Minibinder substitutions against ribonuclease VapC

The target was ribonuclease VapC from Actinomycetes.

Target sequence: MIVLDASALVDVVADRPAKDAVLAQMEGEHIIAPGHQLAEVSSAVIRLLRADELSAVQARRALADAAALVQEVVPTDHDQLRRAFELRDSIRVLDGLYVALAERHRCRLVTTDGRLARAKPPCDVTFVEVP

Starting binder sequence: SSSLKERLRRAKQEVAQGDISLFRELMANAGDNQELYDRILAEVQEEAARSVNEAKERGDKELAEEKRKQASRLIASALKLRPRQ

Predicted structure:
């Protein structure tokens, strides 16, 4: 089981350099995410479209692929919100919800976001880097 | 065509048994044909989702977990093979 950060899912579906390395982390895993993951993916894909890094066709396909990769959405509860609030000094609340989910399920959080990795969240982090 | 339809039927049957080999072959043989690739992917994703839901409806947590892991192998393999634009 892994928690998949939106950054990692974007890198897969938008053909970013980390794609194959993230896919290697996902293969054979039960993949879970908080409810806002696809909203974050949509926002990131639209930013890539506006930057001319994706065409409109590529952006639509990326969103369809992201929706297909989301296997289990875990509803956010009060304990997860409280935990994200406790982490707010170093971790953005939306990122803290990924951390809280990984803590609860005692599984690793897979991310390509260097800012989140550098924040040293209190869970097992797999930071996928591109050389 | 009827040949593709028969191979898709067999690929879905094999995926239900935990074997993704024929699906990988069909995806690879789509070549640069993005539309054909998308059709094949959608068919097998639907079967993977059905397998998970069937296990959940039976209350078989271990089988549902196994089917989720199989689905992630399937989708990861598919996205590695997707024709580049």
């Amino acid at each position: 089981m892994i928690v998949l950060d939106a950054s990692a899912l974007v890198d897969v579906v938008a053909d970013r350099p980390a794609k194959d390395a993230v896919l290697a982390q996902m293969e054979g895993e039960h993949i879970i995410a908080p409810g806002h993951q696809l909203a974050e993916v949509s926002s990131a894909v639209i930013r890539l479209l506006r930057a001319d890094e994706l065409s409109a066709v590529q952006a639509r396909r990326a969103l369809a692929d992201a929706a297909a990769l989301v296997q289990e959405v875990v509803p956010t509860d009060h304990d997860q919100l409280r935990r994200a609030f406790e982490l707010r000094d170093s971790i953005r609340v939306l990122d803290g919800l990924y951390v809280a989910l990984a803590e609860r399920h005692r599984c690793r959080l897979v991310t390509t976001d260097g800012r989140l990795a550098r924040a040293k969240p209190p869970c097992d982090v797999t930071f996928v880097e591109v050389p | 065509s009827s040949s593709l339809k028969e191979r898709l039927r067999r690929a879905k049957q094999e995926v239900a048994q935990g074997d993704i080999s024929l699906f990988r072959e069909l995806m690879a043989n789509a070549g640069d044909n993005q539309e054909l690739y998308d059709r094949i992917l959608a068919e097998v994703q639907e079967e993977a989702a059905r397998s998970v839901n069937e296990a959940k409806e039976r209350g078989d947590k271990e089988l549902a977990e196994e089917k989720r892991k199989q689905a992630s192998r399937l989708i990861a393999s598919a996205l590695k093979l997707r024709p580049r634009q």

All structures and effects on binding described here were predicted by computer, and none was measured at the bench.

The first design changed the binder's Arg84 to Met and scored about level with the start, which remained the incumbent. In the binder's terminal loop, arginine had formed a salt bridge with target Asp15 while lying near the positively charged Lys19. Methionine made no lasting contact, so losing an attraction and a repulsion together may have evened out.

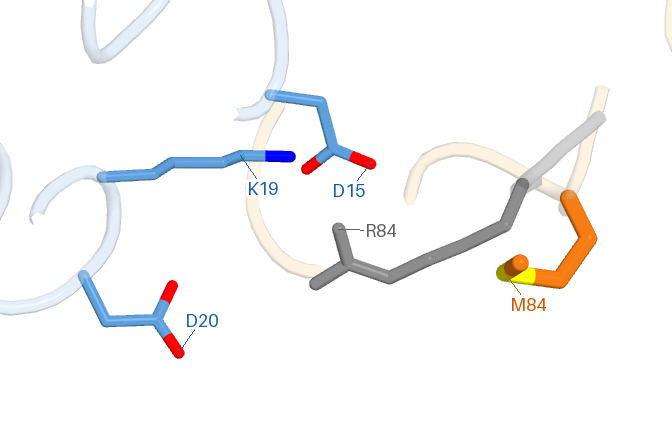
Arg84 to Met, with the old side chain in gray, the new one in orange and target Asp15, Lys19 and Asp20 in blue. Dashes in these pictures mark polar contacts in a single prediction; the text counts only contacts that most of the models share.

Ile75 to Phe with Leu79 to Arg gave a far poorer predicted binder. In the binder's fourth helix, Ile75 had rested on target Leu69, while Leu79 had packed against target Leu23 and Leu69 and made a backbone hydrogen bond to Lys19. The variant could not be placed reliably, and this design alone could not separate the two substitutions.

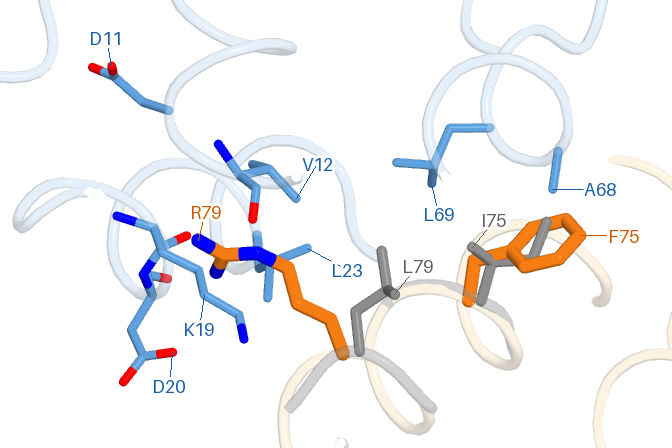
Ile75 to Phe and Leu79 to Arg, overlaid on the incumbent's pose near target Lys19, Leu23 and Leu69.

Leu79 to Arg on its own was far inferior by the score. Again no dependable binding arrangement emerged, so this substitution was enough to do the damage. The likely reason was that a charged group suited the target's nonpolar Leu23 and Leu69 poorly.

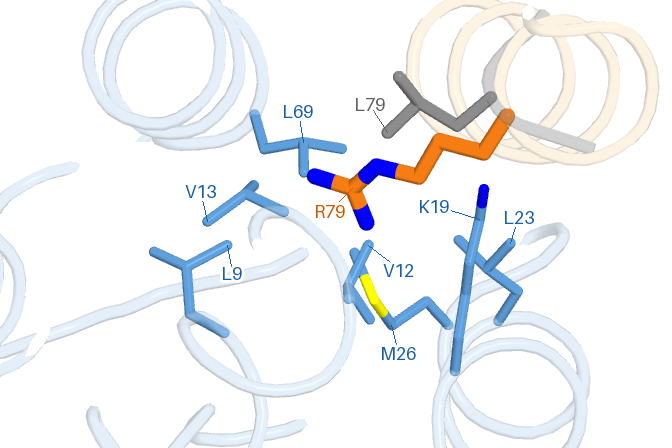
Leu79 to Arg, overlaid on the incumbent's pose among target Val12, Lys19, Leu23 and Leu69.

Arg68 to His with Arg73 to Tyr, both in the fourth helix, left the score essentially unchanged. Arg68 had lain against target His30, with a backbone hydrogen bond to Gln71, whereas histidine bonded to the backbone of target Ala68 and Val70. Tyr73 gave up arginine's packing against target Gly28 and Glu27. The binder shifted, and new contacts from its Ser72 may have offset the losses.

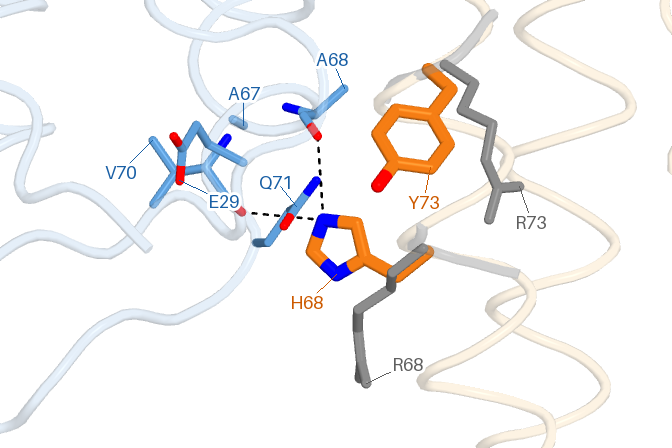
Arg68 to His and Arg73 to Tyr, with the old binder overlaid on the new pose near target Ala68, Val70 and Gln71.

Changing Ala71 to Glu produced a comparable predicted binder. This fourth-helix alanine had only grazed target Gln71, and the longer glutamate formed a hydrogen bond to it. Such a bond may gain little when it replaces bonds to water.

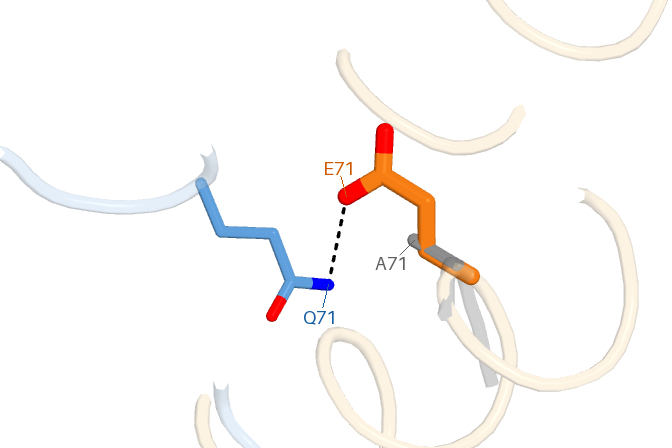
Ala71 to Glu beside target Gln71.

Asp38 to Glu, in the third helix, was neither superior nor inferior by the score. Both acids formed a salt bridge with target Arg61. The binder shifted, its Ser72 gaining contacts with target Gln71 as its Glu65 left target His30, with no evident net benefit.

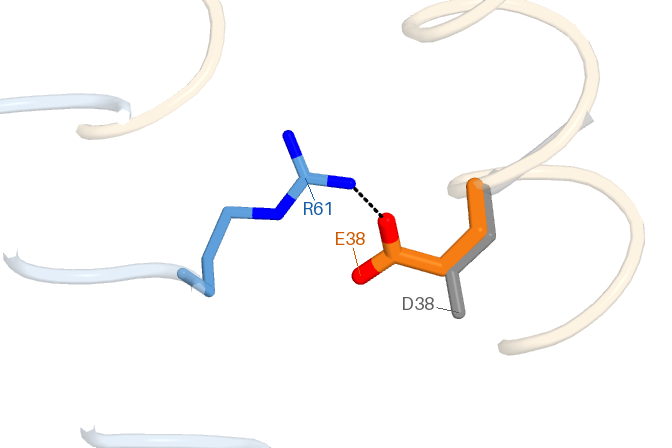
Asp38 to Glu beside target Arg61, with the old binder overlaid on the new pose.

Arg68 to Tyr with Gln85 to Leu made a far better predicted binder, which replaced the start as the incumbent. Tyrosine kept arginine's contacts and added packing against target Gln71. At the binder's tip, glutamine had touched target Gln58, while leucine lay against Val57, Gln58 and Arg61. Broader packing plausibly outweighed the loss of binder Gln34's packing and Asp38's salt bridge with target Arg61, although neither substitution could be credited alone.

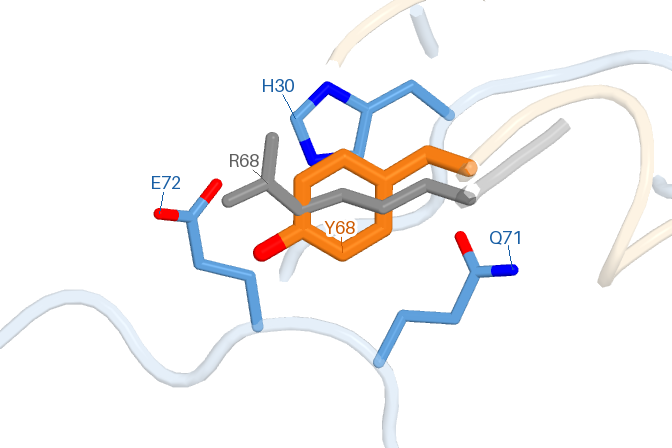
Arg68 to Tyr with target His30, Gln71 and Glu72.

Lys80 to Arg, in the fourth helix, was superior by the score and was carried forward in the new incumbent. Like lysine, arginine packed against target Leu23 and paired with Glu27. The contacts changed at binder Arg82, which gained a hydrogen bond to the backbone of target Val13 and a salt bridge with Asp15, while approaching the like-charged Lys19. The benefit may therefore have been indirect, through the seating of the terminal loop.

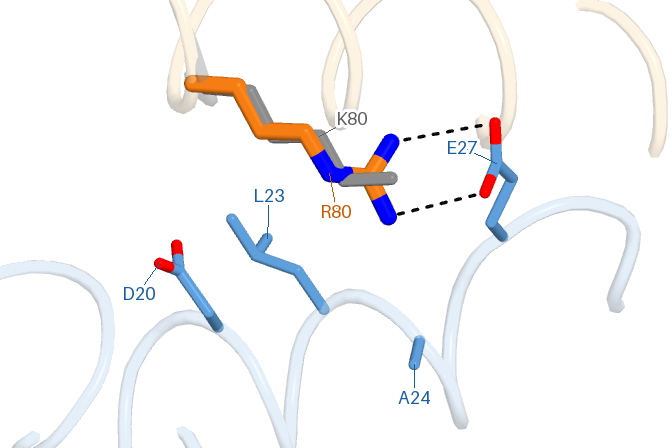
Lys80 to Arg with target Asp20, Leu23, Ala24 and Glu27.

With Leu41 to Phe, the score stayed about where it was. This third-helix leucine had made no consistent contact, and phenylalanine only brushed target Asp65. Binder Arg82 lost its bonds to target Val13 and Asp15 at no apparent cost, which cast doubt on them as the explanation for the preceding gain.

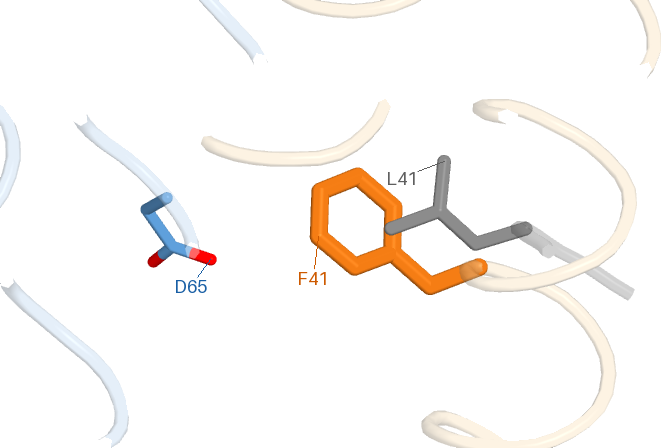
Leu41 to Phe near target Asp65.

Leu79 to Lys yielded a much poorer predicted binder. Leucine's fit against target Leu23 and Leu69 gave way to a complex too uncertain to interpret. Lysine has a long hydrocarbon stem, but its charged tip was presumably as unwelcome on this patch as arginine's.

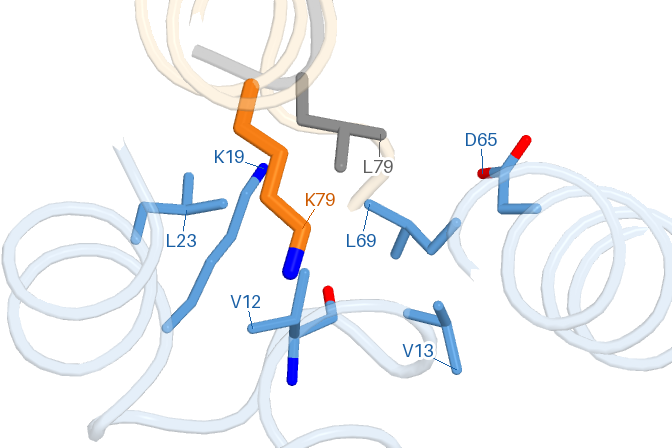
Leu79 to Lys, overlaid on the incumbent's pose near target Lys19, Leu23 and Leu69.

Arg80 to Glu with Leu85 to Met scored on a par with the incumbent and was not kept. Glu80 lost the salt bridge to target Glu27 and scarcely reached Leu23, while Met85 held on to target Gln58 and Arg61 but not Val57. The salt bridge thus appeared dispensable here, perhaps because binder Gln45 and Tyr68 found new packing.

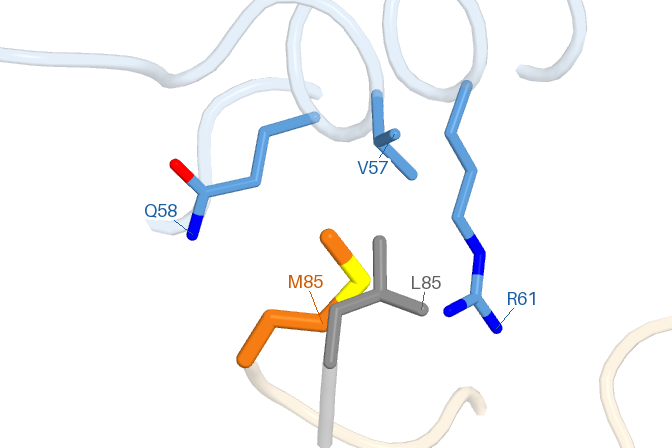
Leu85 to Met with target Val57, Gln58 and Arg61.

The design combining Glu65 to Leu and Leu79 to Gly was far inferior by the score. Glu65, in the fourth helix, had hydrogen-bonded to and packed against target His30, but the variant had no trustworthy placement. Glycine was the likelier cause, since it removes the side chain that met the target's leucines and tends to weaken helices, though it was not tested alone.

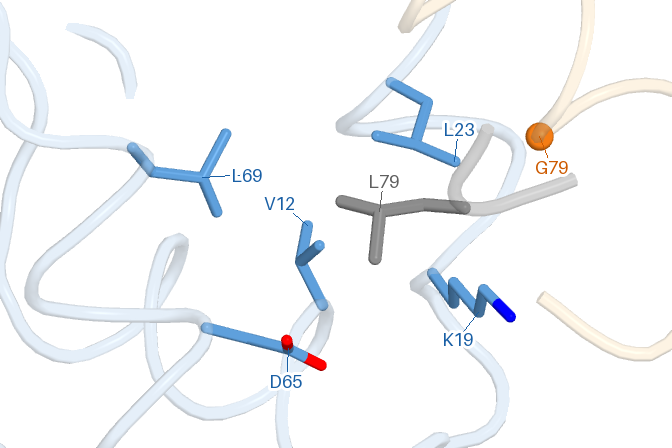
Leu79 to Gly, overlaid on the incumbent's pose near target Val12, Leu23 and Leu69.

Tyr68 to Thr with Ser72 to Asn resulted in a far poorer predicted binder. Threonine touched target His30 and Val70 but lost Gln71. The small Ser72 had hydrogen-bonded to the backbone of target Met26, Gly28 and Glu29, whereas asparagine bonded to the backbone of Glu29 and Val70 and leaned on Ile31. Binder Glu65 also lost its hydrogen bond to target His30. Either the missing ring or a worse fit against the target loop could have been responsible.

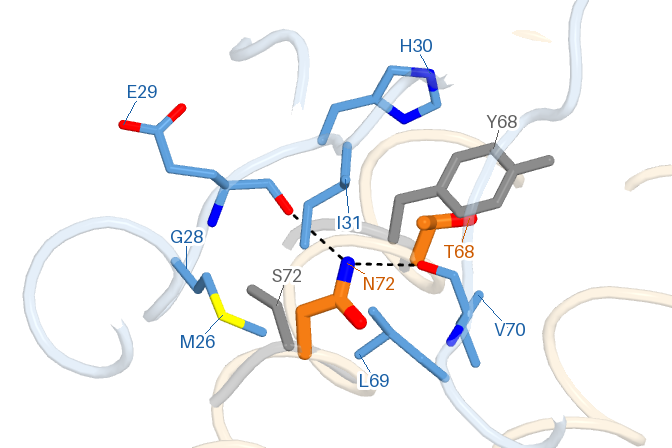
Tyr68 to Thr and Ser72 to Asn with target Met26, Gly28, Glu29, His30, Ile31 and Val70.

Gln34 to Met with Glu65 to Tyr made no appreciable difference to the score. Met34, in the third helix, packed against target Arg61 where glutamine had hydrogen-bonded, and Tyr65 stayed against target His30 without glutamate's hydrogen bond. Neither bond seemed essential, although a restored salt bridge from binder Asp38 to target Arg61 may have compensated.

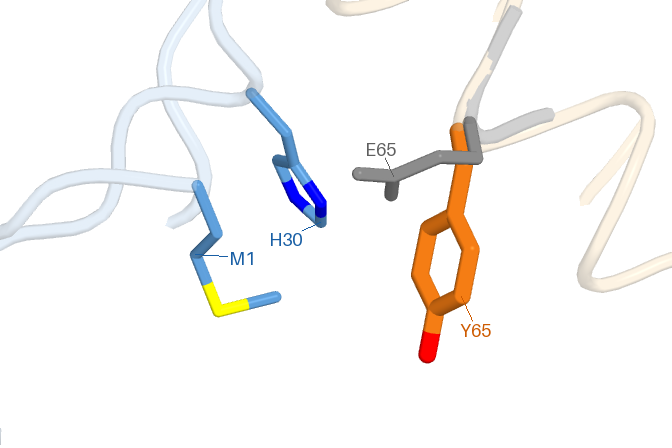
Glu65 to Tyr with target Met1 and His30.

Arg82 to His gave a poorer predicted binder. From the terminal loop, arginine had reached target Asp15, Asp65 and the backbone of Val13, despite the nearby positive charges of Lys19 and Arg61. Histidine hydrogen-bonded to target Arg61 and Asp65 but formed no salt bridge, and binder Leu85 came away from Arg61. A shorter, mostly neutral side chain probably could not span the target's aspartates.

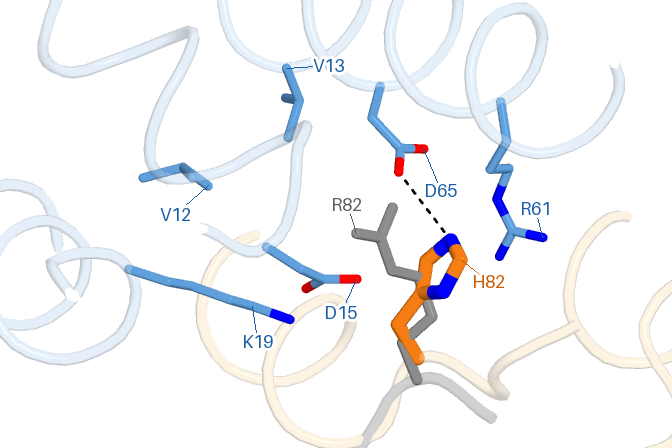
Arg82 to His with target Val13, Asp15, Lys19, Arg61 and Asp65.

Lys69 to Glu together with Leu85 to Lys proved greatly inferior by the score. In the fourth helix, Glu69 kept lysine's packing against target Gly28 and Glu29 and added His30, but brought negative charge to an acidic loop. Lys85 lost leucine's packing and only skimmed the like-charged target Arg61, while binder Arg82 let go of target Val13 and Asp15. Either charge mismatch could have contributed.

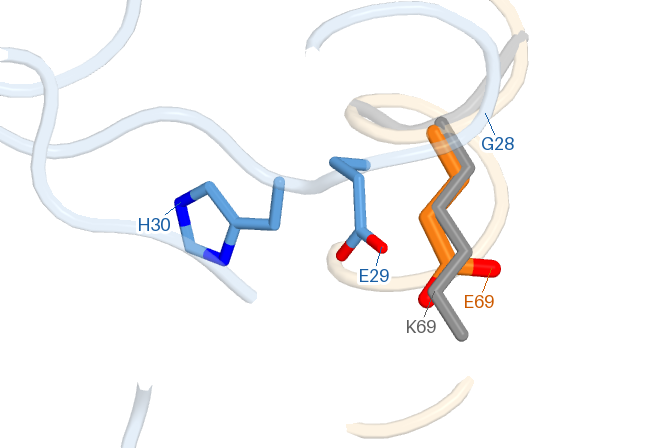
Lys69 to Glu with target Gly28, Glu29 and His30.

Glu65 to Asp with Ile75 to Leu was about as good a predicted binder as the incumbent, which stayed in place. Binder Asp65 still hydrogen-bonded to target His30, though without the packing, and Leu75 met target Leu69 as isoleucine had. Both substitutions preserved the local chemistry, which probably explained the tolerance.

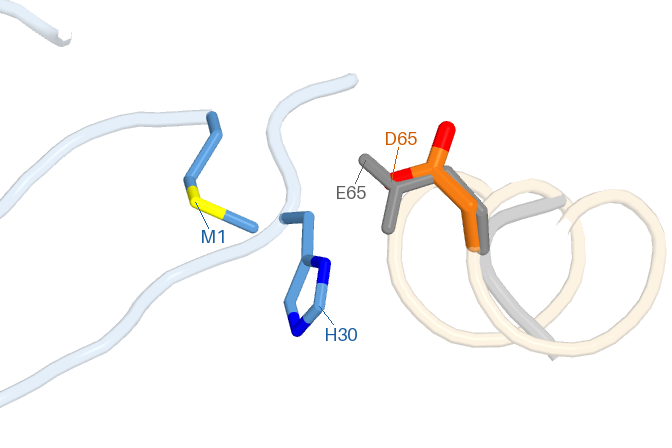
Glu65 to Asp with target Met1 and His30.

Ala76 to Val with Arg80 to Leu roughly tied the incumbent by the score. In the fourth helix, valine extended alanine's contact with target Glu27 to Leu23 and Met26. Leu80 stayed against target Leu23 but could not pair with Glu27. Added nonpolar packing may have balanced the lost salt bridge.

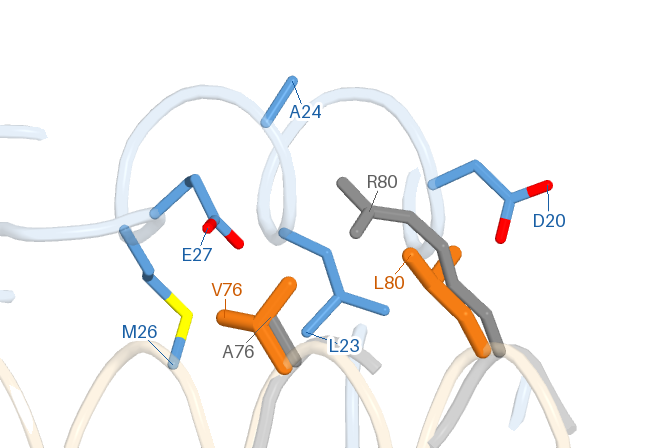
Ala76 to Val and Arg80 to Leu with target Leu23, Met26 and Glu27.

Tyr68 to Leu with Leu79 to Asp was a far poorer predicted binder. The substitutions removed the ring that had lain against target His30 and Gln71 and put a charge where leucine had met target Leu23 and Leu69. No credible complex was obtained, as with every other replacement of Leu79, although a contribution from position 68 could not be excluded.

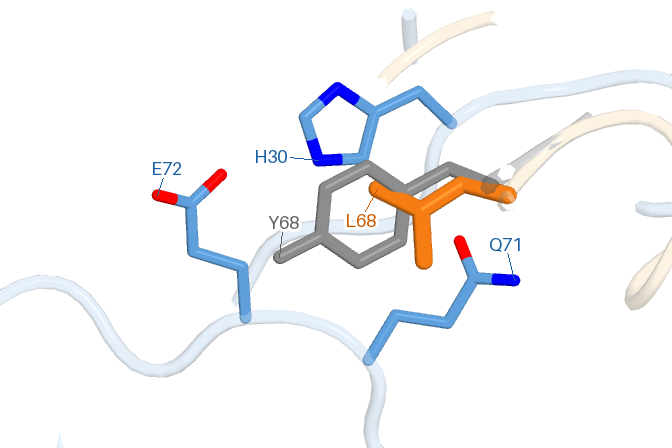
Tyr68 to Leu, overlaid on the incumbent's pose near target His30, Gln71 and Glu72.

The best design overall carried Arg68 to Tyr, Lys80 to Arg and Gln85 to Leu. It was a far better predicted binder than the start, and its interface was modelled with confidence.

Final binder sequence: SSSLKERLRRAKQEVAQGDISLFRELMANAGDNQELYDRILAEVQEEAARSVNEAKERGDKELAEEKYKQASRLIASALRLRPRL

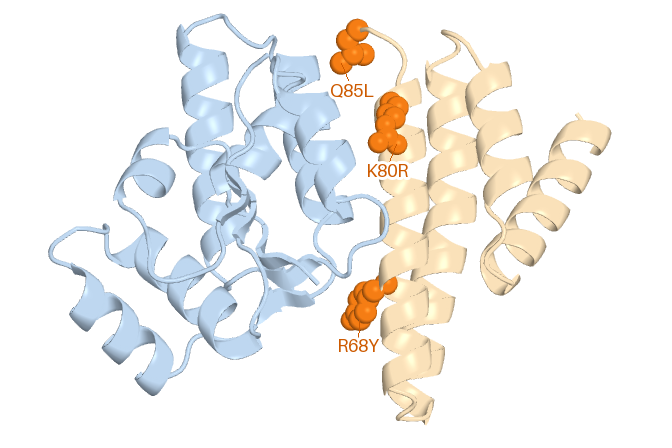
The final complex, with the target in pale blue, the binder in pale orange and the side chains that differ from the start as orange spheres.

The predictions favored a binder that met VapC mainly through its fourth helix and terminal loop. The clearest preference was for leucine at binder position 79, facing the nonpolar patch at target Leu23 and Leu69, with isoleucine or leucine beside it at 75. They also favored tyrosine at 68 against target His30 and Gln71, a small serine at 72 bonding to the target's backbone, and leucine or methionine at 85 against target Gln58 and Arg61, although that evidence came from paired substitutions. Arginine was preferred to histidine at 82, near the target's aspartates, and to lysine at 80, where glutamate and leucine were nevertheless tolerated alongside other changes.

Binder positions 34, 38, 41, 65, 71, 73, 76 and 84 each accepted a substitution without clear gain or loss. What the predictions disfavored most was charge at 79, along with the pairs that put glycine at 79, threonine at 68 with asparagine at 72, or glutamate at 69 with lysine at 85.